How can a binder grip a small helical surface where greasy side chains lie among polar and charged ones? It has to cover the first kind without stranding the second, since a buried polar group needs a partner to replace the water it loses. The target here is a carrier domain-containing protein from Syntrophaceae, and the binder is a nanobody.

Target sequence: MNETILTTIKGGIMDLFPDVGKIPITPQMRLGDIPDYDSMAAVNLQVFLEERFPLKVSLDMLTEDMTLGELIEYIGRYVKNN

Starting nanobody: QVQLQESGGGLVQPGGSLRLSCAASGSTISNRPVGWYRQAPGKQRELVAAILTEVMINYADSVKGRFTISRDNAKNTVYLQMNSLKPEDTAVYYCTALDLPYRKFYWGQGTQVTVSS

All structures and effects described here come from computer prediction, and none has been measured. Residues are numbered sequentially along each chain, not by an antibody scheme.

At the start, binder Pro33, Tyr37, Leu47, Ala50, Leu52 and Phe105 surround target Met40. Binder Tyr37 and Asn58 hydrogen-bond to target Asp38 and Ser39, respectively, while the CDR3 loop reaches toward target Asn44, Val47 and Glu51. Every change below is in the binder, and each mutant is built on the running best and compared with it.

Q: What do Thr53→Ile and Leu98→Trp do to the predicted strength of the complex?

A: They weaken it greatly. Thr53 in CDR2 only grazes target Leu59, while Leu98 in CDR3 rests on target Val43 and Asn44. The mutant has no reliable pose from which to read new contacts. Tryptophan may be too bulky here, but the two changes cannot be separated.

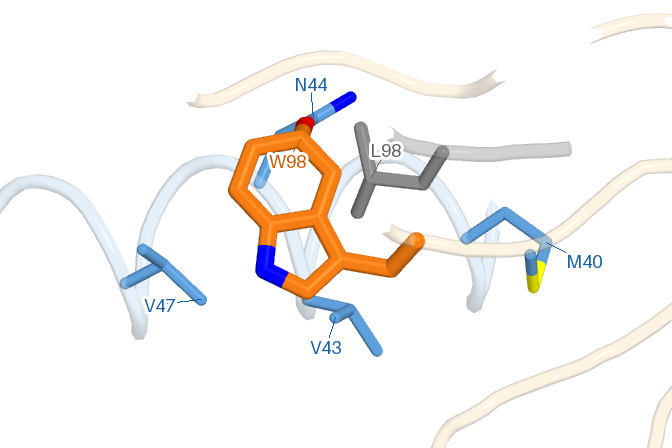
Leu98→Trp near target Met40, Val43, Asn44 and Val47, with the old side chain gray, the new one orange and target residues blue. Only one of the repeated predictions is pictured each time, with dashes for its possible hydrogen bonds; the text follows the consensus of the predictions, so the two can differ.

Q: Should I expect Arg103→Tyr to boost binding?

A: No, expect little change. Both CDR3 side chains lie against target Leu16, Val47 and Phe48, and both keep a backbone hydrogen bond with target Asn44. Tyrosine trades the salt bridge to target Glu51 for hydrogen bonds to Glu51 and neighboring Arg52, apparently an even exchange. Arg103 stays.

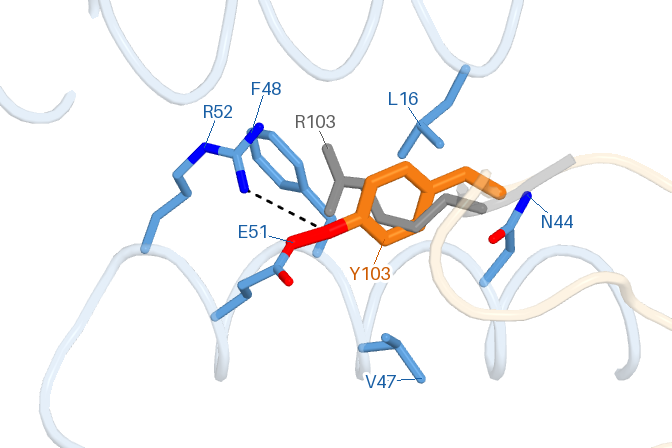
Arg103→Tyr among target Leu16, Asn44, Val47, Phe48, Glu51 and Arg52.

Q: How does a mutant with Asn58→Leu, Leu98→Tyr and Phe105→Gly compare with the running best?

A: It probably falls far short, and its placement is uncertain. Leucine cannot make the hydrogen bond from CDR2 to target Ser39, glycine removes the CDR3 ring covering target Met40, and tyrosine adds bulk beside target Val43 and Asn44. Any of these could be responsible.

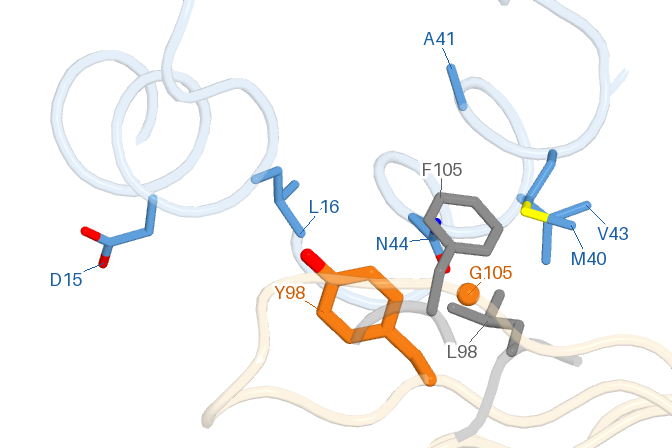
Leu98→Tyr and Phe105→Gly with target Asp15, Leu16, Met40, Ala41, Val43 and Asn44.

Q: What does Pro101→Arg do to the modelled strength of the complex?

A: Nothing notable. Neither residue at this CDR3 position makes lasting contact with the target, which may explain why such different side chains are interchangeable. The running best is unchanged.

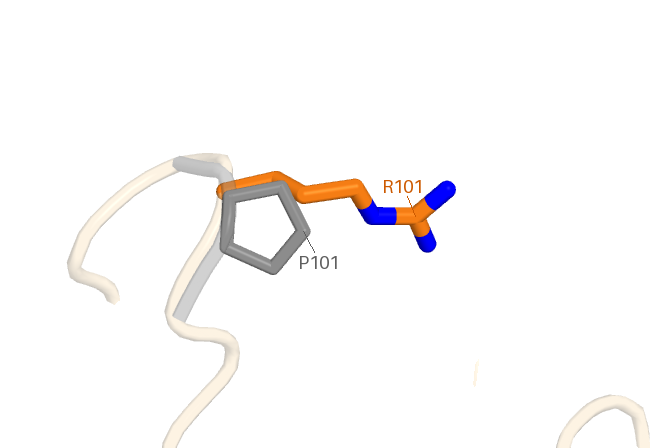
Pro101→Arg, with no target residue near enough to draw.

Q: Should I expect Gly35→Arg, Leu52→Tyr and Leu100→Ile to improve binding?

A: No, expect a steep decline. Gly35 in CDR1 just brushes target Met40, Leu52 in CDR2 spans target Ser39, Met40 and Val43, and Leu100 in CDR3 touches target Val47. No convincing complex emerges for the mutant. Arginine and tyrosine may crowd the methionine, though neither is tested alone.

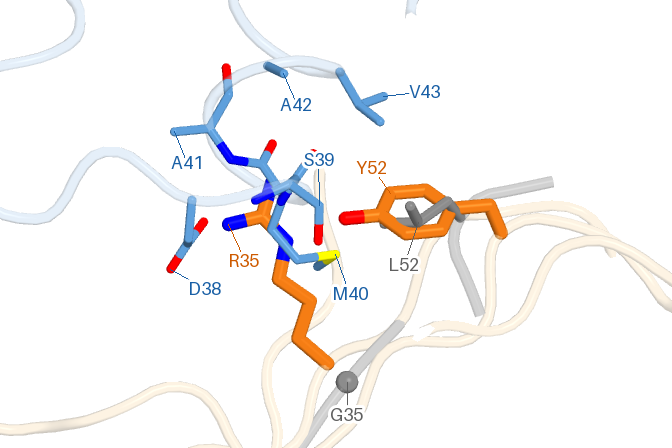
Leu52→Tyr and Gly35→Arg laid onto the earlier pose, beside target Asp38 through Val43.

Q: How do Thr96→Tyr, Leu100→Lys and Phe105→Arg fare against the running best?

A: They probably do far worse, and the model cannot settle on a pose. These CDR3 changes put a large ring where Thr96 skims target Met40, and positive charges where Leu100 meets target Val47 and Phe105 meets Met40. Charge on greasy surfaces is a plausible cost, as is crowding.

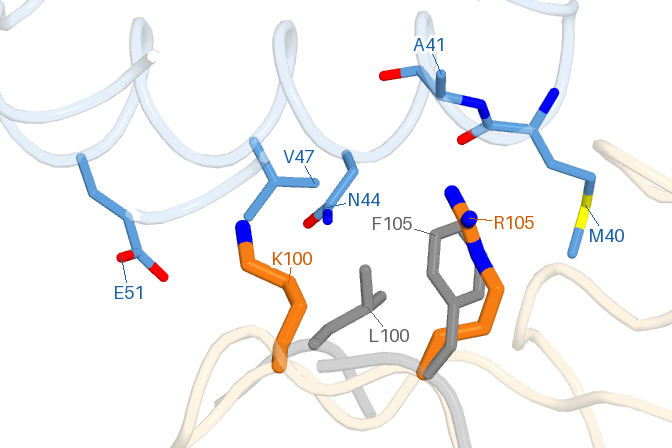
Leu100→Lys and Phe105→Arg overlaid on the earlier pose, with target Met40, Ala41, Asn44, Val47 and Glu51.

Q: What do Asn58→Asp, Leu100→Ala and Pro101→Arg do to the predicted strength of the complex?

A: They strengthen it. Asp58 keeps the hydrogen bond to target Ser39 and now also packs against it; a carboxylate is a good acceptor for a serine hydroxyl. Ala100 still reaches target Val47, and Arg101 stays clear of the target. Since Pro101→Arg alone is neutral, the other two are likelier contributors. All three enter the running best.

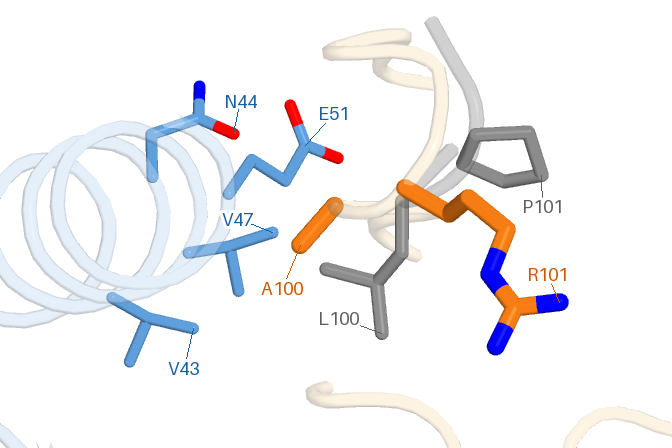
Leu100→Ala and Pro101→Arg with target Val43, Asn44, Val47 and Glu51.

Q: Should I expect Leu98→Tyr and Arg101→Ile to boost binding?

A: No, expect a large drop, with no dependable pose. Arg101 has no steady target partner to lose, so suspicion falls on replacing the leucine that lies against target Val43 and Asn44. An effect of isoleucine on the loop's shape remains possible.

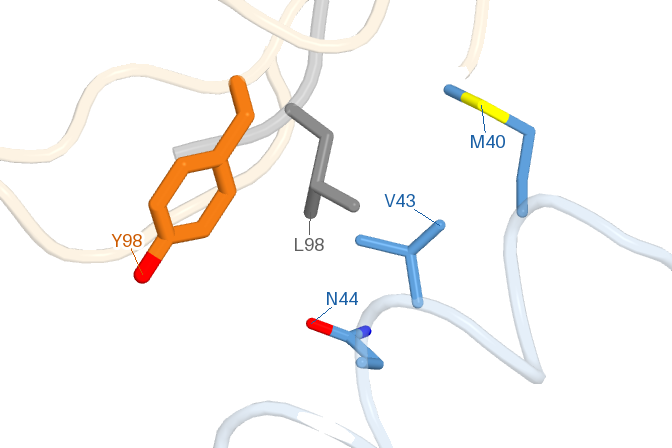
Leu98→Tyr placed on the earlier pose, near target Met40, Val43 and Asn44.

Q: How does Ala50→Trp compare with the running best?

A: It is predicted to be far weaker, and this time a single change is responsible. The methyl group of Ala50 in CDR2 sits directly against target Met40. The mutant cannot be placed reliably, but tryptophan probably fills the space that the methionine needs.

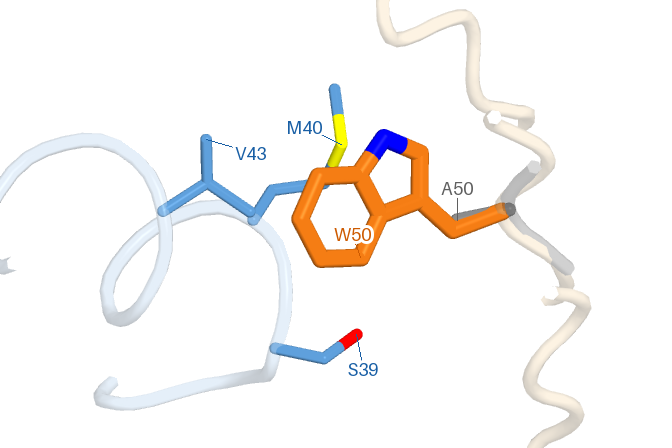
Ala50→Trp superimposed on the earlier pose, with target Ser39, Met40 and Val43.

Q: What do Ala100→Gly and Phe105→Tyr do to the computed strength of the complex?

A: Very little. Glycine gives up the contact with target Val47, while tyrosine covers target Met40 as phenylalanine does. Unless the effects cancel, this suggests that the contact at position 100 is minor and that the ring at 105 tolerates a hydroxyl. Neither change is kept.

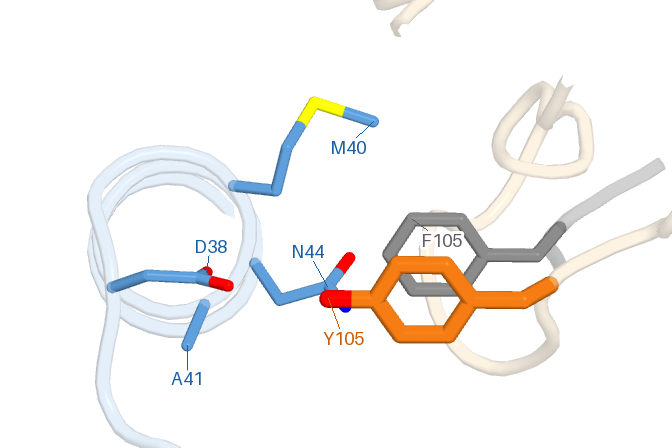
Phe105→Tyr beside target Asp38, Met40, Ala41 and Asn44.

Q: Should I expect Leu98→Ala and Arg103→Gly to improve binding?

A: No, a decline is likely, and the pose becomes uncertain. Alanine shortens the side chain resting on target Val43 and Asn44. Glycine removes the one that touches target Leu16 and pairs with target Glu51. It also removes a positive charge near target Arg52, but any relief seems outweighed by the losses.

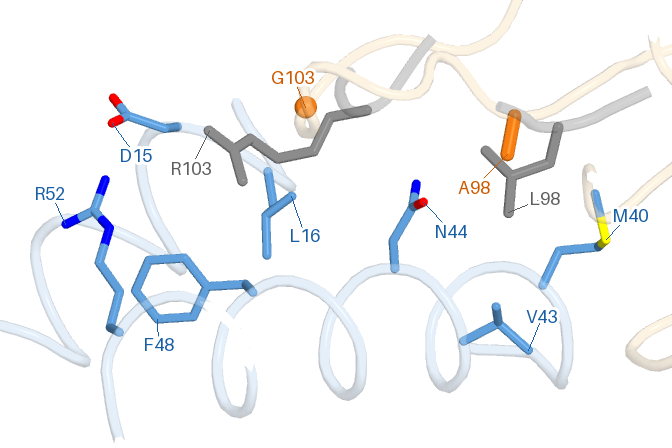
Arg103→Gly and Leu98→Ala with target Asp15, Leu16, Met40, Val43, Asn44, Phe48 and Arg52.

Q: How does Arg103→His fare against the running best?

A: It probably outperforms it. In the current design, arginine touches target Leu16 and pairs with Glu51, but sits close to the like charge of target Arg52. Histidine packs against target Leu16, Val47 and Phe48 and hydrogen-bonds to target Asn44 and Glu51, with a further backbone bond to Asn44. Binder Leu98 loses touch with target Val43.

A compact, mostly neutral ring appears to suit this mixed patch. Tyrosine only matched arginine in the starting design, so histidine's size and extra bond to Asn44 may matter beyond the loss of charge. His103 is carried forward.

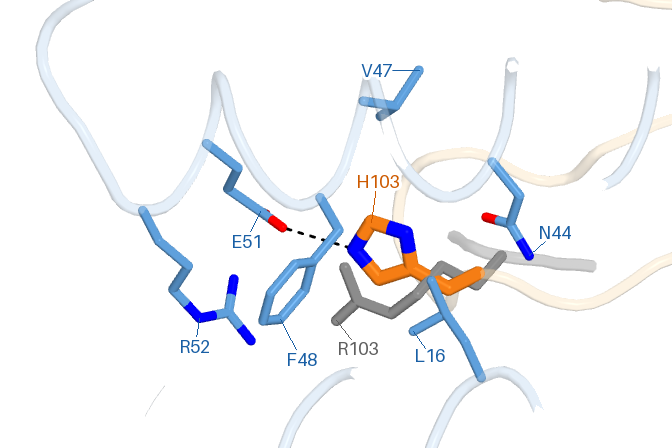
Arg103→His among target Leu16, Asn44, Val47, Phe48, Glu51 and Arg52.

Q: What do Ala50→Val, Asp58→Tyr and Phe105→Thr do to the predicted strength of the complex?

A: They weaken it sharply, leaving no trustworthy pose. Valine adds bulk against target Met40, tyrosine replaces the short partner of target Ser39, and threonine removes the ring lying on target Met40 and Asn44. The blame cannot be divided among them.

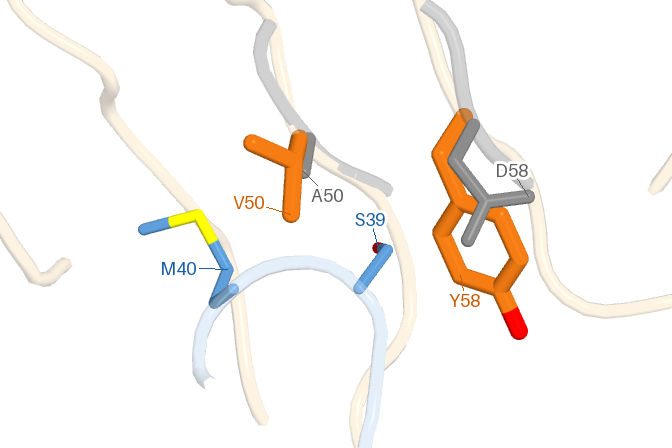
Asp58→Tyr and Ala50→Val set on the earlier pose, with target Ser39 and Met40.

Q: Should I expect Leu98→Gln and His103→Tyr to boost binding?

A: No, expect a large decline. Gln98 hydrogen-bonds to target Asn44 in place of leucine's packing. Tyr103 keeps the contacts with target Leu16, Val47, Phe48 and Glu51, but loses histidine's hydrogen bonds to Asn44. The new bond apparently fails to repay what the two changes give up.

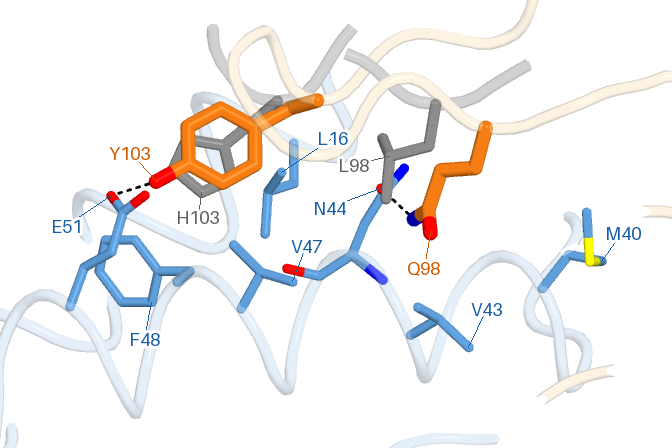
His103→Tyr and Leu98→Gln with target Leu16, Met40, Val43, Asn44, Val47, Phe48 and Glu51.

Q: How do Leu52→Ala and Leu98→Phe compare with the running best?

A: They probably do much worse, and the binder's position is unresolved. Leu52 now covers target Ser39, Met40, Val43 and Leu59, a spread that alanine is unlikely to match. Phenylalanine brings a rigid ring to where leucine meets target Asn44. Either could spoil the fit.

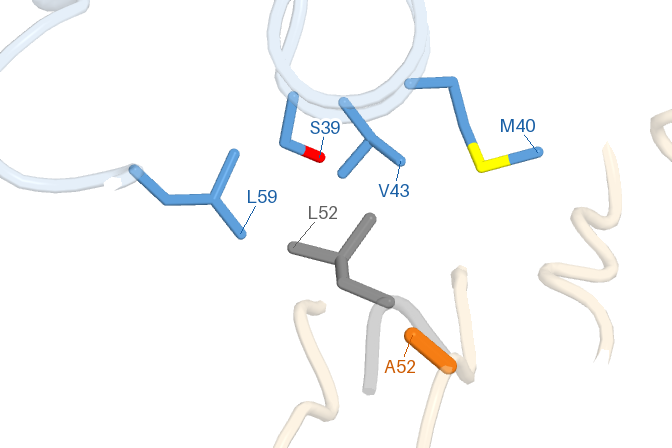
Leu52→Ala laid onto the earlier pose, near target Ser39, Met40, Val43 and Leu59.

Q: What do Arg32→Trp and Tyr102→Leu do to the modelled strength of the complex?

A: They strengthen it. Neither position, in CDR1 and CDR3 respectively, touches the target steadily before or after, so direct contacts do not explain the gain. Nearby, binder Ala100 regains contact with target Val47, and His103 packs on target Asn44 while losing its backbone bond there. The loops may have settled differently. Both changes join the running best.

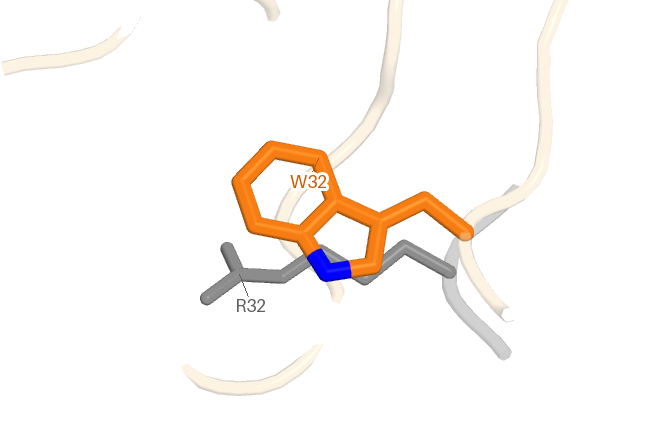
Arg32→Trp, with no target residue close enough to show.

Q: Should I expect Gly35→Ala and Phe105→Tyr to improve binding?

A: No, expect about the same. Ala35 now packs on target Met40. Tyr105 stays on Met40 and swaps packing on target Asn44 for a hydrogen bond to the backbone of target Ala41. However, binder framework residues Tyr37 and Leu47 lose their hold on Met40, so gains and losses seem to balance. The running best stands.

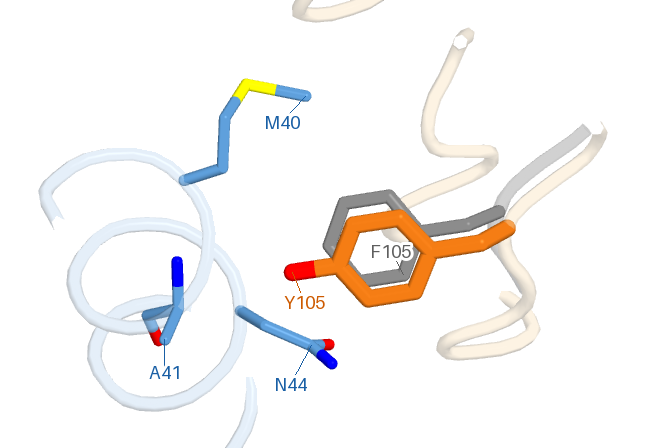
Phe105→Tyr with target Met40, Ala41 and Asn44.

Q: How do Gly35→Glu and Phe105→Trp fare against the running best?

A: They probably fall far behind, with no credible pose. Glutamate puts a charge where glycine barely reaches target Met40, and tryptophan enlarges the ring lying on target Met40 and Asn44. Either may overfill the space around the methionine.

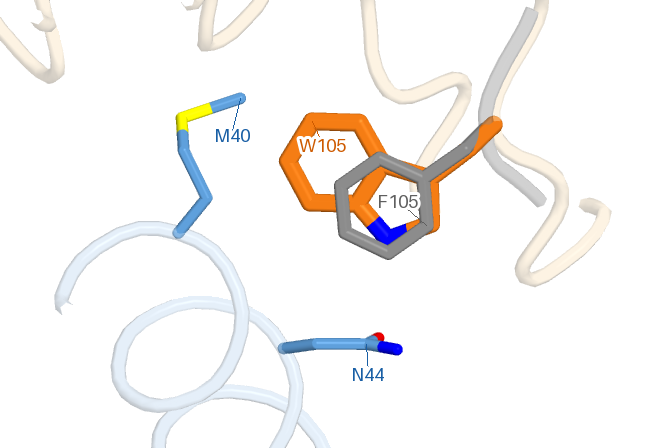
Phe105→Trp overlaid on the earlier pose, beside target Met40 and Asn44.

The best design overall carries Arg32→Trp, Asn58→Asp, Leu100→Ala, Pro101→Arg, Tyr102→Leu and Arg103→His. It is predicted to bind far better than the start, and its interface is modelled with confidence.

Final nanobody: QVQLQESGGGLVQPGGSLRLSCAASGSTISNWPVGWYRQAPGKQRELVAAILTEVMIDYADSVKGRFTISRDNAKNTVYLQMNSLKPEDTAVYYCTALDARLHKFYWGQGTQVTVSS

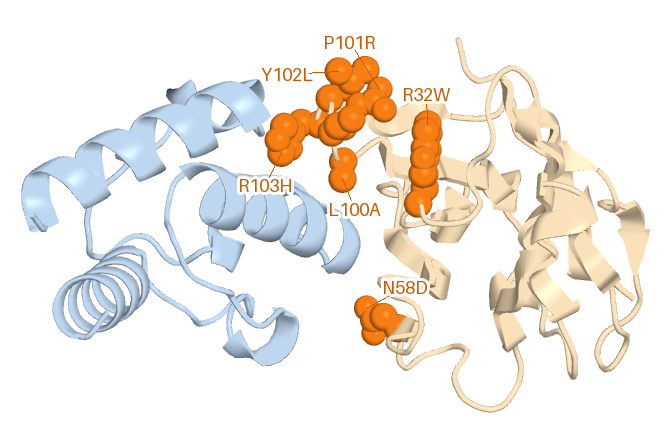
The whole final complex, with the target pale blue, the binder pale orange and side chains that differ from the start as orange spheres.

The predictions favor a snug, largely nonpolar cradle for target Met40, built from binder Pro33, Tyr37, Leu47, Ala50, Leu52 and Phe105. Small residues suit binder positions 35 and 50, and phenylalanine or tyrosine suits 105. Binder Leu52 and Met56 extend the greasy contact to target Leu59. Leucine looks safest at binder position 98, against target Asn44: every mutant replacing it fares worse, although none replaces it alone.

Around this core, the predictions favor well-fitted polar partners: binder Tyr37 for target Asp38, a short acceptor such as Asp58 for target Ser39, and His103, which covers target Leu16, Val47 and Phe48 while bonding to Asn44 and Glu51. Alanine is enough at binder position 100, and Trp32 with Leu102 appears to help indirectly.

They argue against tryptophan at binder position 50 and, less directly, against other bulk or charge beside target Met40, stripping away the side chains that cover it, and placing positive charge close to target Arg52.